The binder covers a surface of loops and short helical stretches, where exposed hydrophobic side chains lie among charged ones. The target is a phosphotyrosine protein phosphatase I domain-containing protein from Lachnospiraceae.

Target sequence: MRSNTMSKYHQILFLSTTNTCRGYMAEVLMRKELWKRGIKEVEVSSRGTIVLFSEPINPKAVLVMKNNDLPVEEDYLTQPLTEEDVKKSDLILTMTEEQKESLLQEYDYSGDIYTVKELGREKGEVLDPYGKDLIDYEYCCRELDRLIEKIADAIFEEK

Starting binder, a helical miniprotein of 94 residues: EERSRDDDDRERELRRRKRRIRLQLRVLEDRLDFYDDDEPFMERELEESERSGNDDDVRRLLRRYLDNRDYRSRDPLERLLRELKRELEELERR

A model of the two together, with the target as the first chain:
Amino acid sequence: MRSNTMSKYHQILFLSTTNTCRGYMAEVLMRKELWKRGIKEVEVSSRGTIVLFSEPINPKAVLVMKNNDLPVEEDYLTQPLTEEDVKKSDLILTMTEEQKESLLQEYDYSGDIYTVKELGREKGEVLDPYGKDLIDYEYCCRELDRLIEKIADAIFEEK
Amino acid sequence: EERSRDDDDRERELRRRKRRIRLQLRVLEDRLDFYDDDEPFMERELEESERSGNDDDVRRLLRRYLDNRDYRSRDPLERLLRELKRELEELERR
């Protein structure tokens, strides 16, 4: 069966600051959304704008993701953004405006770039839950889940 | 005072580097502010998992986090903080 859904995006990159929570959650949530829609031609990655150390996913994020039936890669380590990541991307989604500014100041990127709330048609940003309680990580995960669904509706559905 | 293209490029590079160091410092300061919060949480979650006999992917992931001790130690973080502050001071002097 041939899909009538066309995507102009083939390489979606999520950016957060340290790549230990928000960006990775968004990546996994988008992969789940793509799977649910039968979309196979889109690659999804996440990177951090400031990765000081290669490290695992934040443990509160791990607990929240598992409680929401999201897979967490066992050998995952955070990855800093590279020029190659930027050059291959045709859609970049950030958690905050500051991350968008950082990318545009440091790279010659001419593709589409939005915050997840901008493309999800909500005001504000997806704030860093670091230093907060498990409930704040759960809120972050649920917020991203909602936003990713709205983004997928916007970029993959035909009208 | 006339500026060449090379002076403009150097000034832009300088501003970019200073901005990046300030962002790095903010990440480090957050890590130091909350350094003592995550480890006890993790140890309690691991003890609860082991006592229940529930050996799953969560337990392995949490233990891997605790075993990554170098970034969890305060001394390397404080050393990096001092190094970045020193570099920023030098760049601000030009």

Binder helix 1 runs from target Glu106 past Ile50, Leu52 and Tyr130 to Leu63, while helix 2 covers target Pro56, Pro59 and Glu74. All structures and binding effects here come from a model's assessment of predicted interfaces, and none is measured. Each mutant is compared with the parent sequence, the best binder so far.

## Mutant 1

Q24W with R31Y is predicted to weaken binding greatly. In the parent, binder Gln24 rests on target Ile50 and Leu52, and binder Arg31 pairs with target Glu55. Tryptophan may be too bulky here, but the mutant cannot be placed reliably.

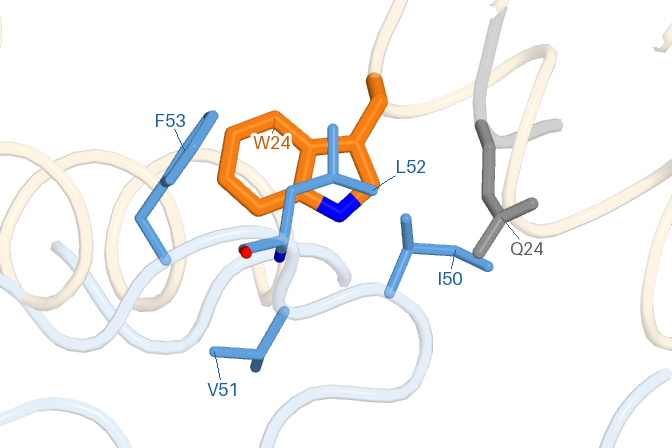
Q24W overlaid on the parent's pose near target Ile50 and Leu52, with the old side chain gray, the new one orange and target residues blue. The close-ups each come from a single predicted structure, whose polar contacts are dashed; the text goes by what most predictions agree on, which may be fewer bonds.

## Mutant 2

Predicted affinity falls with R20L and R31H. Binder Arg20 gives up a hydrogen bond to the target's Thr49 backbone and a salt bridge to its Glu106, and binder Arg31 loses its bridge to target Glu55. Both shorter replacements only graze the surface, suggesting that reach or charge matters.

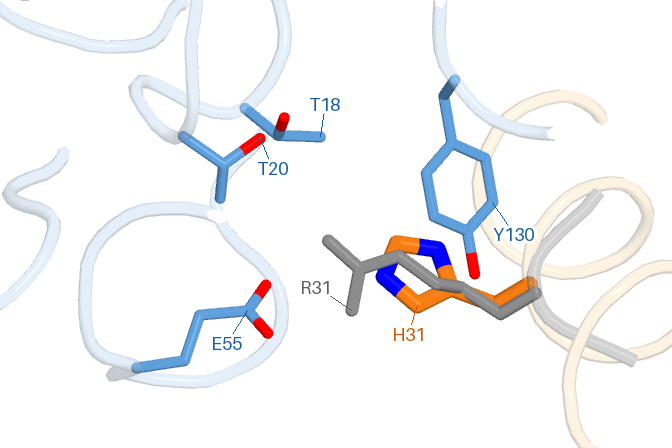
R31H beside target Thr18, Glu55 and Tyr130.

## Mutant 3

With R20Q and Q24V, predicted affinity is much lower. Both original helix 1 residues touch target Ile50. Glutamine lacks the charge that complements target Glu106, and valine is a poor helix former, but without a dependable pose these explanations are tentative.

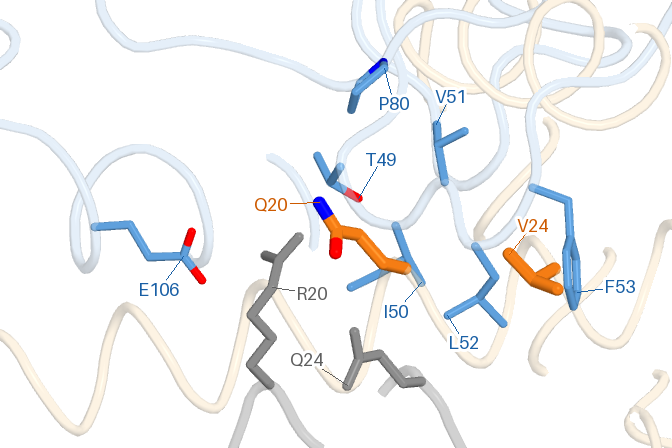
R20Q and Q24V overlaid on the parent's pose near target Ile50, Leu52 and Glu106.

## Mutant 4

Q24Y plus F41D is predicted to diminish binding severely. The binder's placement becomes uncertain. Tyrosine might crowd target Ile50 and Leu52, while aspartate removes the helix 1 ring that lies against target Lys60 and Leu63.

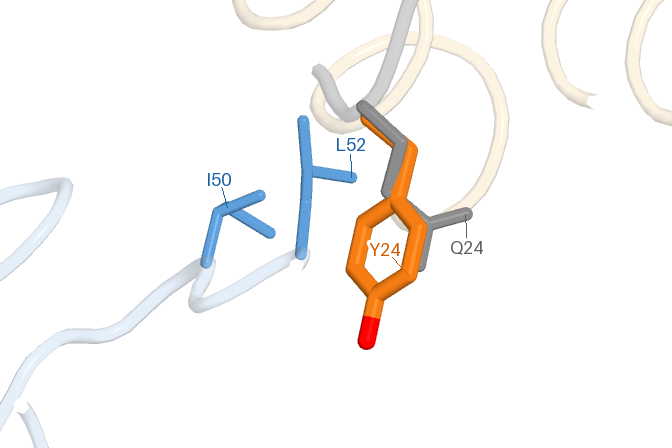
Q24Y beside target Ile50 and Leu52.

## Mutant 5

R31K and R64A leave predicted affinity about the same, so the parent sequence stays. Binder Lys31 preserves the salt bridge to target Glu55. On helix 2, binder Ala64 loses arginine's bonds to target Asp75 and the Glu74 backbone, which appear dispensable in this setting.

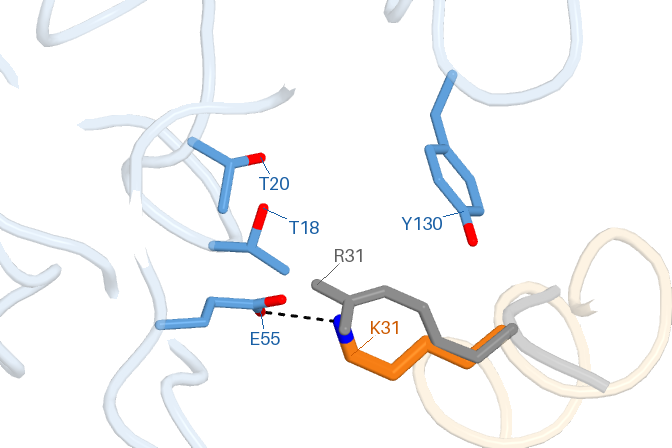
R31K near target Glu55 and Tyr130.

## Mutant 6

Predicted affinity falls steeply for R20F with F41Q, and no trustworthy pose emerges. Phenylalanine cannot reproduce arginine's polar bonds to target Thr49 and Glu106, and glutamine offers target Leu63 less hydrophobic surface. Either loss could be responsible.

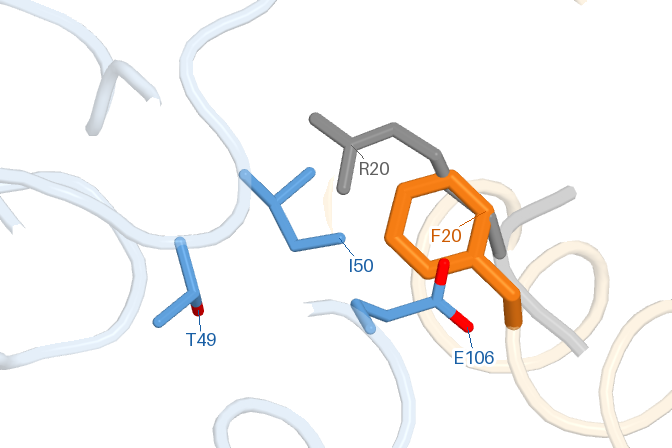
R20F near target Thr49, Ile50 and Glu106.

## Mutant 7

Combining F41E and L62F makes predicted affinity far lower. Binder Phe62, on helix 2, meets target Pro59 as leucine does, but binder Glu41 holds no lasting contact. Binder Phe34 also leaves target Tyr130 and Gly131. Losing the ring at binder position 41 is a plausible cause, though it is never tested alone.

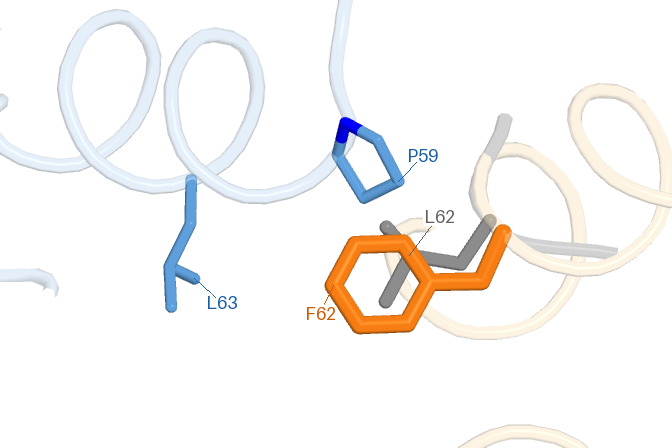
L62F beside target Pro59 and Leu63.

## Mutant 8

R31Y with D38E is predicted to strengthen binding, and both mutations enter the parent sequence. Binder Tyr31 trades the salt bridge with target Glu55 for a hydrogen bond and packing, while still touching target Tyr130. Binder Asp38 pairs with target Lys60, whereas the longer Glu38 hydrogen-bonds to target Tyr130.

The gain may reflect a closer fit around that tyrosine, though neither mutation is isolated. R31Y also occurs in mutant 1, which points to Q24W as the likelier problem there.

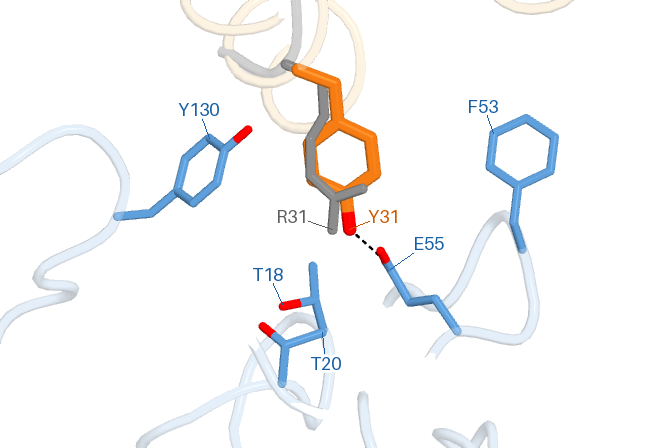
R31Y among target Thr18, Phe53, Glu55 and Tyr130.

## Mutant 9

With R19Q and L28Y, predicted affinity falls sharply. Binder Tyr28 keeps leucine's contact with target Leu52, bonds to its backbone and reaches target Thr18 and Phe53. Binder Gln19, however, loses arginine's network with target Glu98, Glu101, Ser102 and Gln105. That loss may outweigh the added contacts, or the tyrosine may displace helix 1.

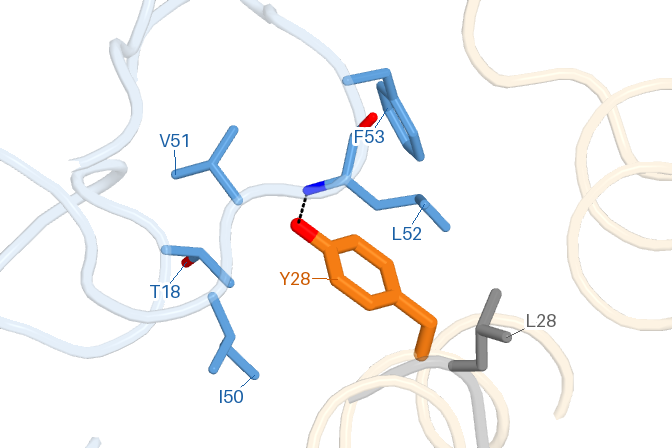
L28Y near target Thr18, Leu52 and Phe53.

## Mutant 10

V27K and Y31F are predicted to weaken binding drastically, leaving the pose unresolved. Binder Val27 nestles among target Thr18, Ile50 and Leu52, a largely nonpolar site that probably suits lysine poorly. Binder Phe31 also lacks the hydroxyl that bonds to target Glu55.

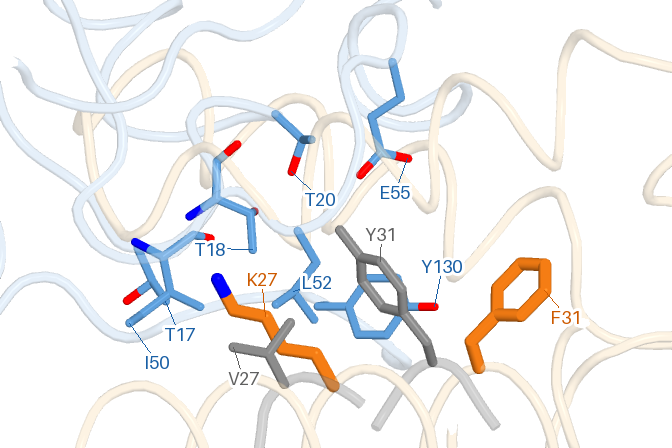
Y31F and V27K overlaid on the parent's pose near target Ile50, Leu52, Glu55 and Tyr130.

## Mutant 11

Predicted affinity is essentially unchanged by R60H and N68L, and neither is kept. On helix 2, binder His60 touches target Glu74 without arginine's salt bridge, and binder Leu68 rests on target Pro56 as asparagine does. The bridge seems to contribute little.

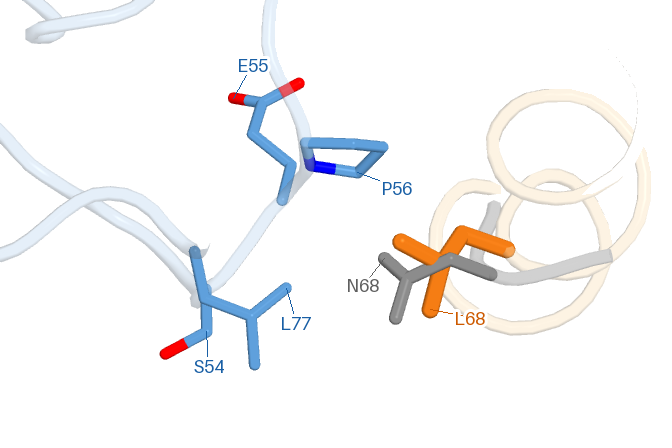
N68L near target Ser54, Glu55 and Pro56.

## Mutant 12

For D30M with F34V, predicted affinity is far lower. In the parent, binder Asp30 and Phe34 lie against target Tyr130, and the phenyl ring also covers target Gly131. Valine may be too small to span that loop, although no reliable pose is available to check this.

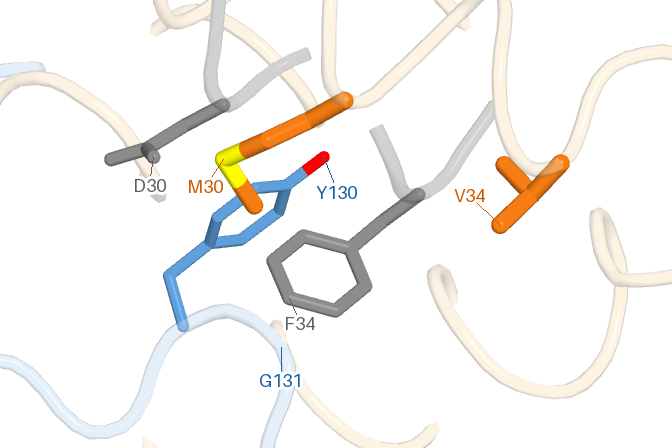
F34V and D30M overlaid on the parent's pose beside target Tyr130 and Gly131.

## Mutant 13

L23N plus E38Q is predicted to diminish binding. Binder Asn23 retains leucine's contact with target Ile50 but loses Glu98, and binder Gln38 no longer hydrogen-bonds to target Tyr130. Reduced hydrophobic cover and the loss of a charged hydrogen-bond acceptor could both contribute.

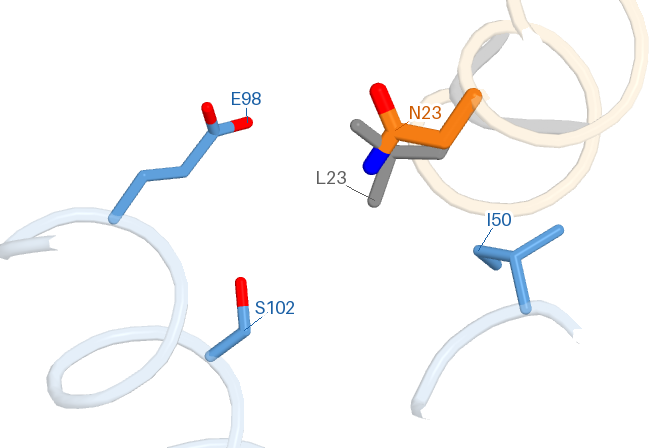
L23N near target Ile50, Glu98 and Ser102.

## Mutant 14

Predicted affinity rises with N68H and R72Y, and this mutant becomes the parent sequence. Binder His68 keeps the contact with target Pro56, adds Glu55 and hydrogen-bonds to the target's Ser54 backbone. In a binder loop, Tyr72 settles against target Phe53, where arginine has no stable partner.

The leucine in mutant 11 cannot make histidine's side-chain bond, which may help explain the difference, but the new aromatic packing could matter as much.

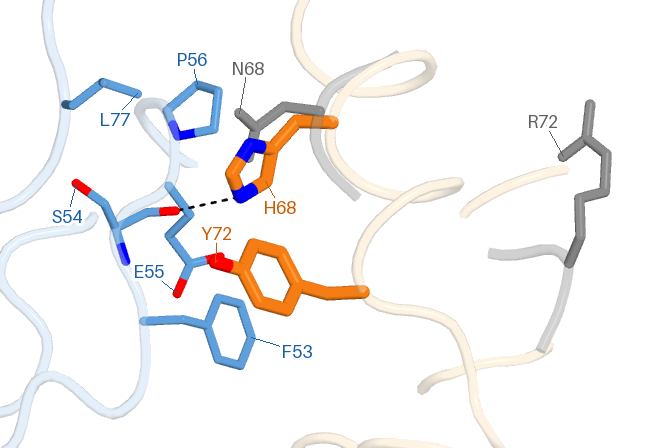
N68H and R72Y along target Phe53, Ser54, Glu55 and Pro56.

## Mutant 15

R16A with E38G gives a much lower predicted affinity. Binder Ala16 loses arginine's contacts with target Gln105 and Glu106, and binder Gly38 loses the bond to target Tyr130. Binder Arg19 also disengages from target Ser102 and Gln105. Helix 1 probably loosens at two distant points, and glycine may destabilize the helix itself.

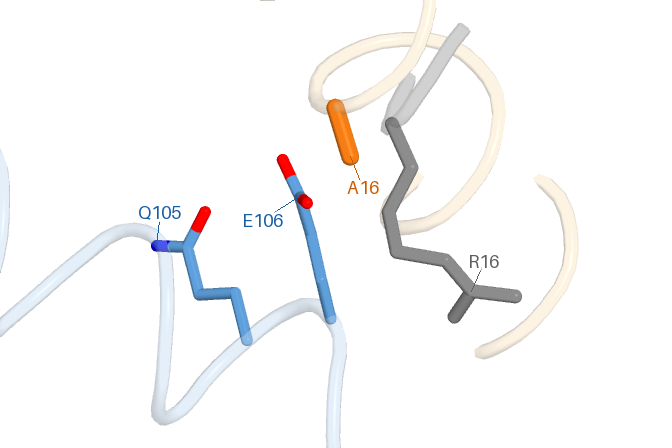
R16A beside target Gln105 and Glu106.

## Mutant 16

L28A and D57S make little difference to predicted affinity and are not carried forward. Binder Ala28 only brushes target Leu52, but binder Leu80 now contacts that residue, perhaps compensating. Binder Ser57 replaces the salt bridge to target Lys66 with a hydrogen bond.

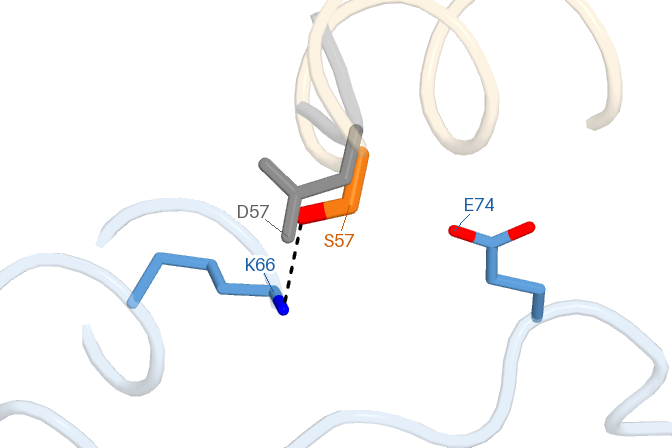
D57S near target Lys66 and Glu74.

## Mutant 17

F34N together with R64A is predicted to weaken binding greatly. Binder Asn34 loses the ring's contacts with target Tyr130 and Gly131, and binder Ala64 loses arginine's hydrogen bonds to the target backbone from Glu74 to Tyr76. Mutant 5 tolerates R64A, making F34N the stronger suspect, although Arg64 is more extensively engaged in this parent.

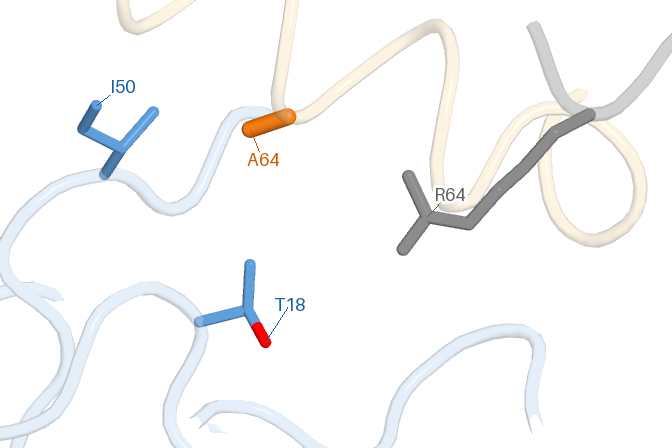
R64A with the parent overlaid on the mutant's pose and target Thr18 and Ile50 drawn.

## The resulting design

The best design overall is mutant 14, which carries R31Y, D38E, N68H and R72Y. Its interface is confidently modelled, and its predicted affinity is higher than the starting binder's.

Final sequence: EERSRDDDDRERELRRRKRRIRLQLRVLEDYLDFYDDEEPFMERELEESERSGNDDDVRRLLRRYLDHRDYYSRDPLERLLRELKRELEELERR

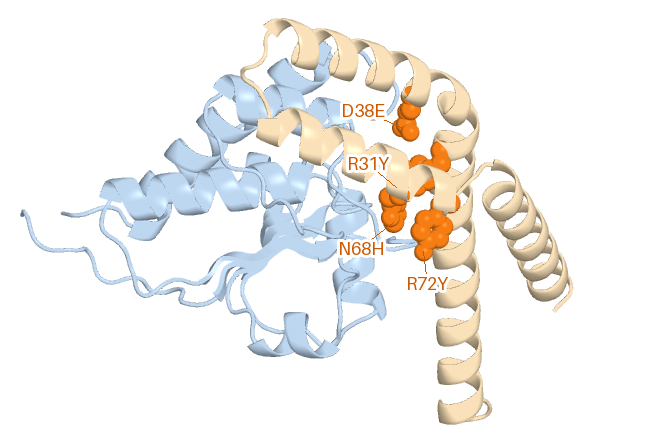
The final complex, with the target pale blue, the binder pale orange and side chains that differ from the start as orange spheres.

Because mutations come in pairs, preferences at single positions remain inferences. The predictions favor a binder whose helix 1 is anchored along its length. Binder Arg16, Arg19 and Arg20 supply long, positive side chains to the target's acidic helix from Glu98 to Glu106. Binder Leu23 and Val27 give hydrophobic cover around target Ile50, while binder Phe34 and Phe41 set rings against target Tyr130 and Leu63, respectively.

The predicted gains favor binder Tyr31 with Glu38, hydrogen-bonding to target Glu55 and Tyr130, and binder His68 with Tyr72, bringing a backbone hydrogen bond and ring packing to the target loop from Phe53 to Pro56. The salt bridges at binder positions 57 and 60 look replaceable. The predictions argue against bulky aromatics at binder position 24, a charge at 27, small or polar replacements at 34 and 41, and removal of the arginines at 16, 19 and 20.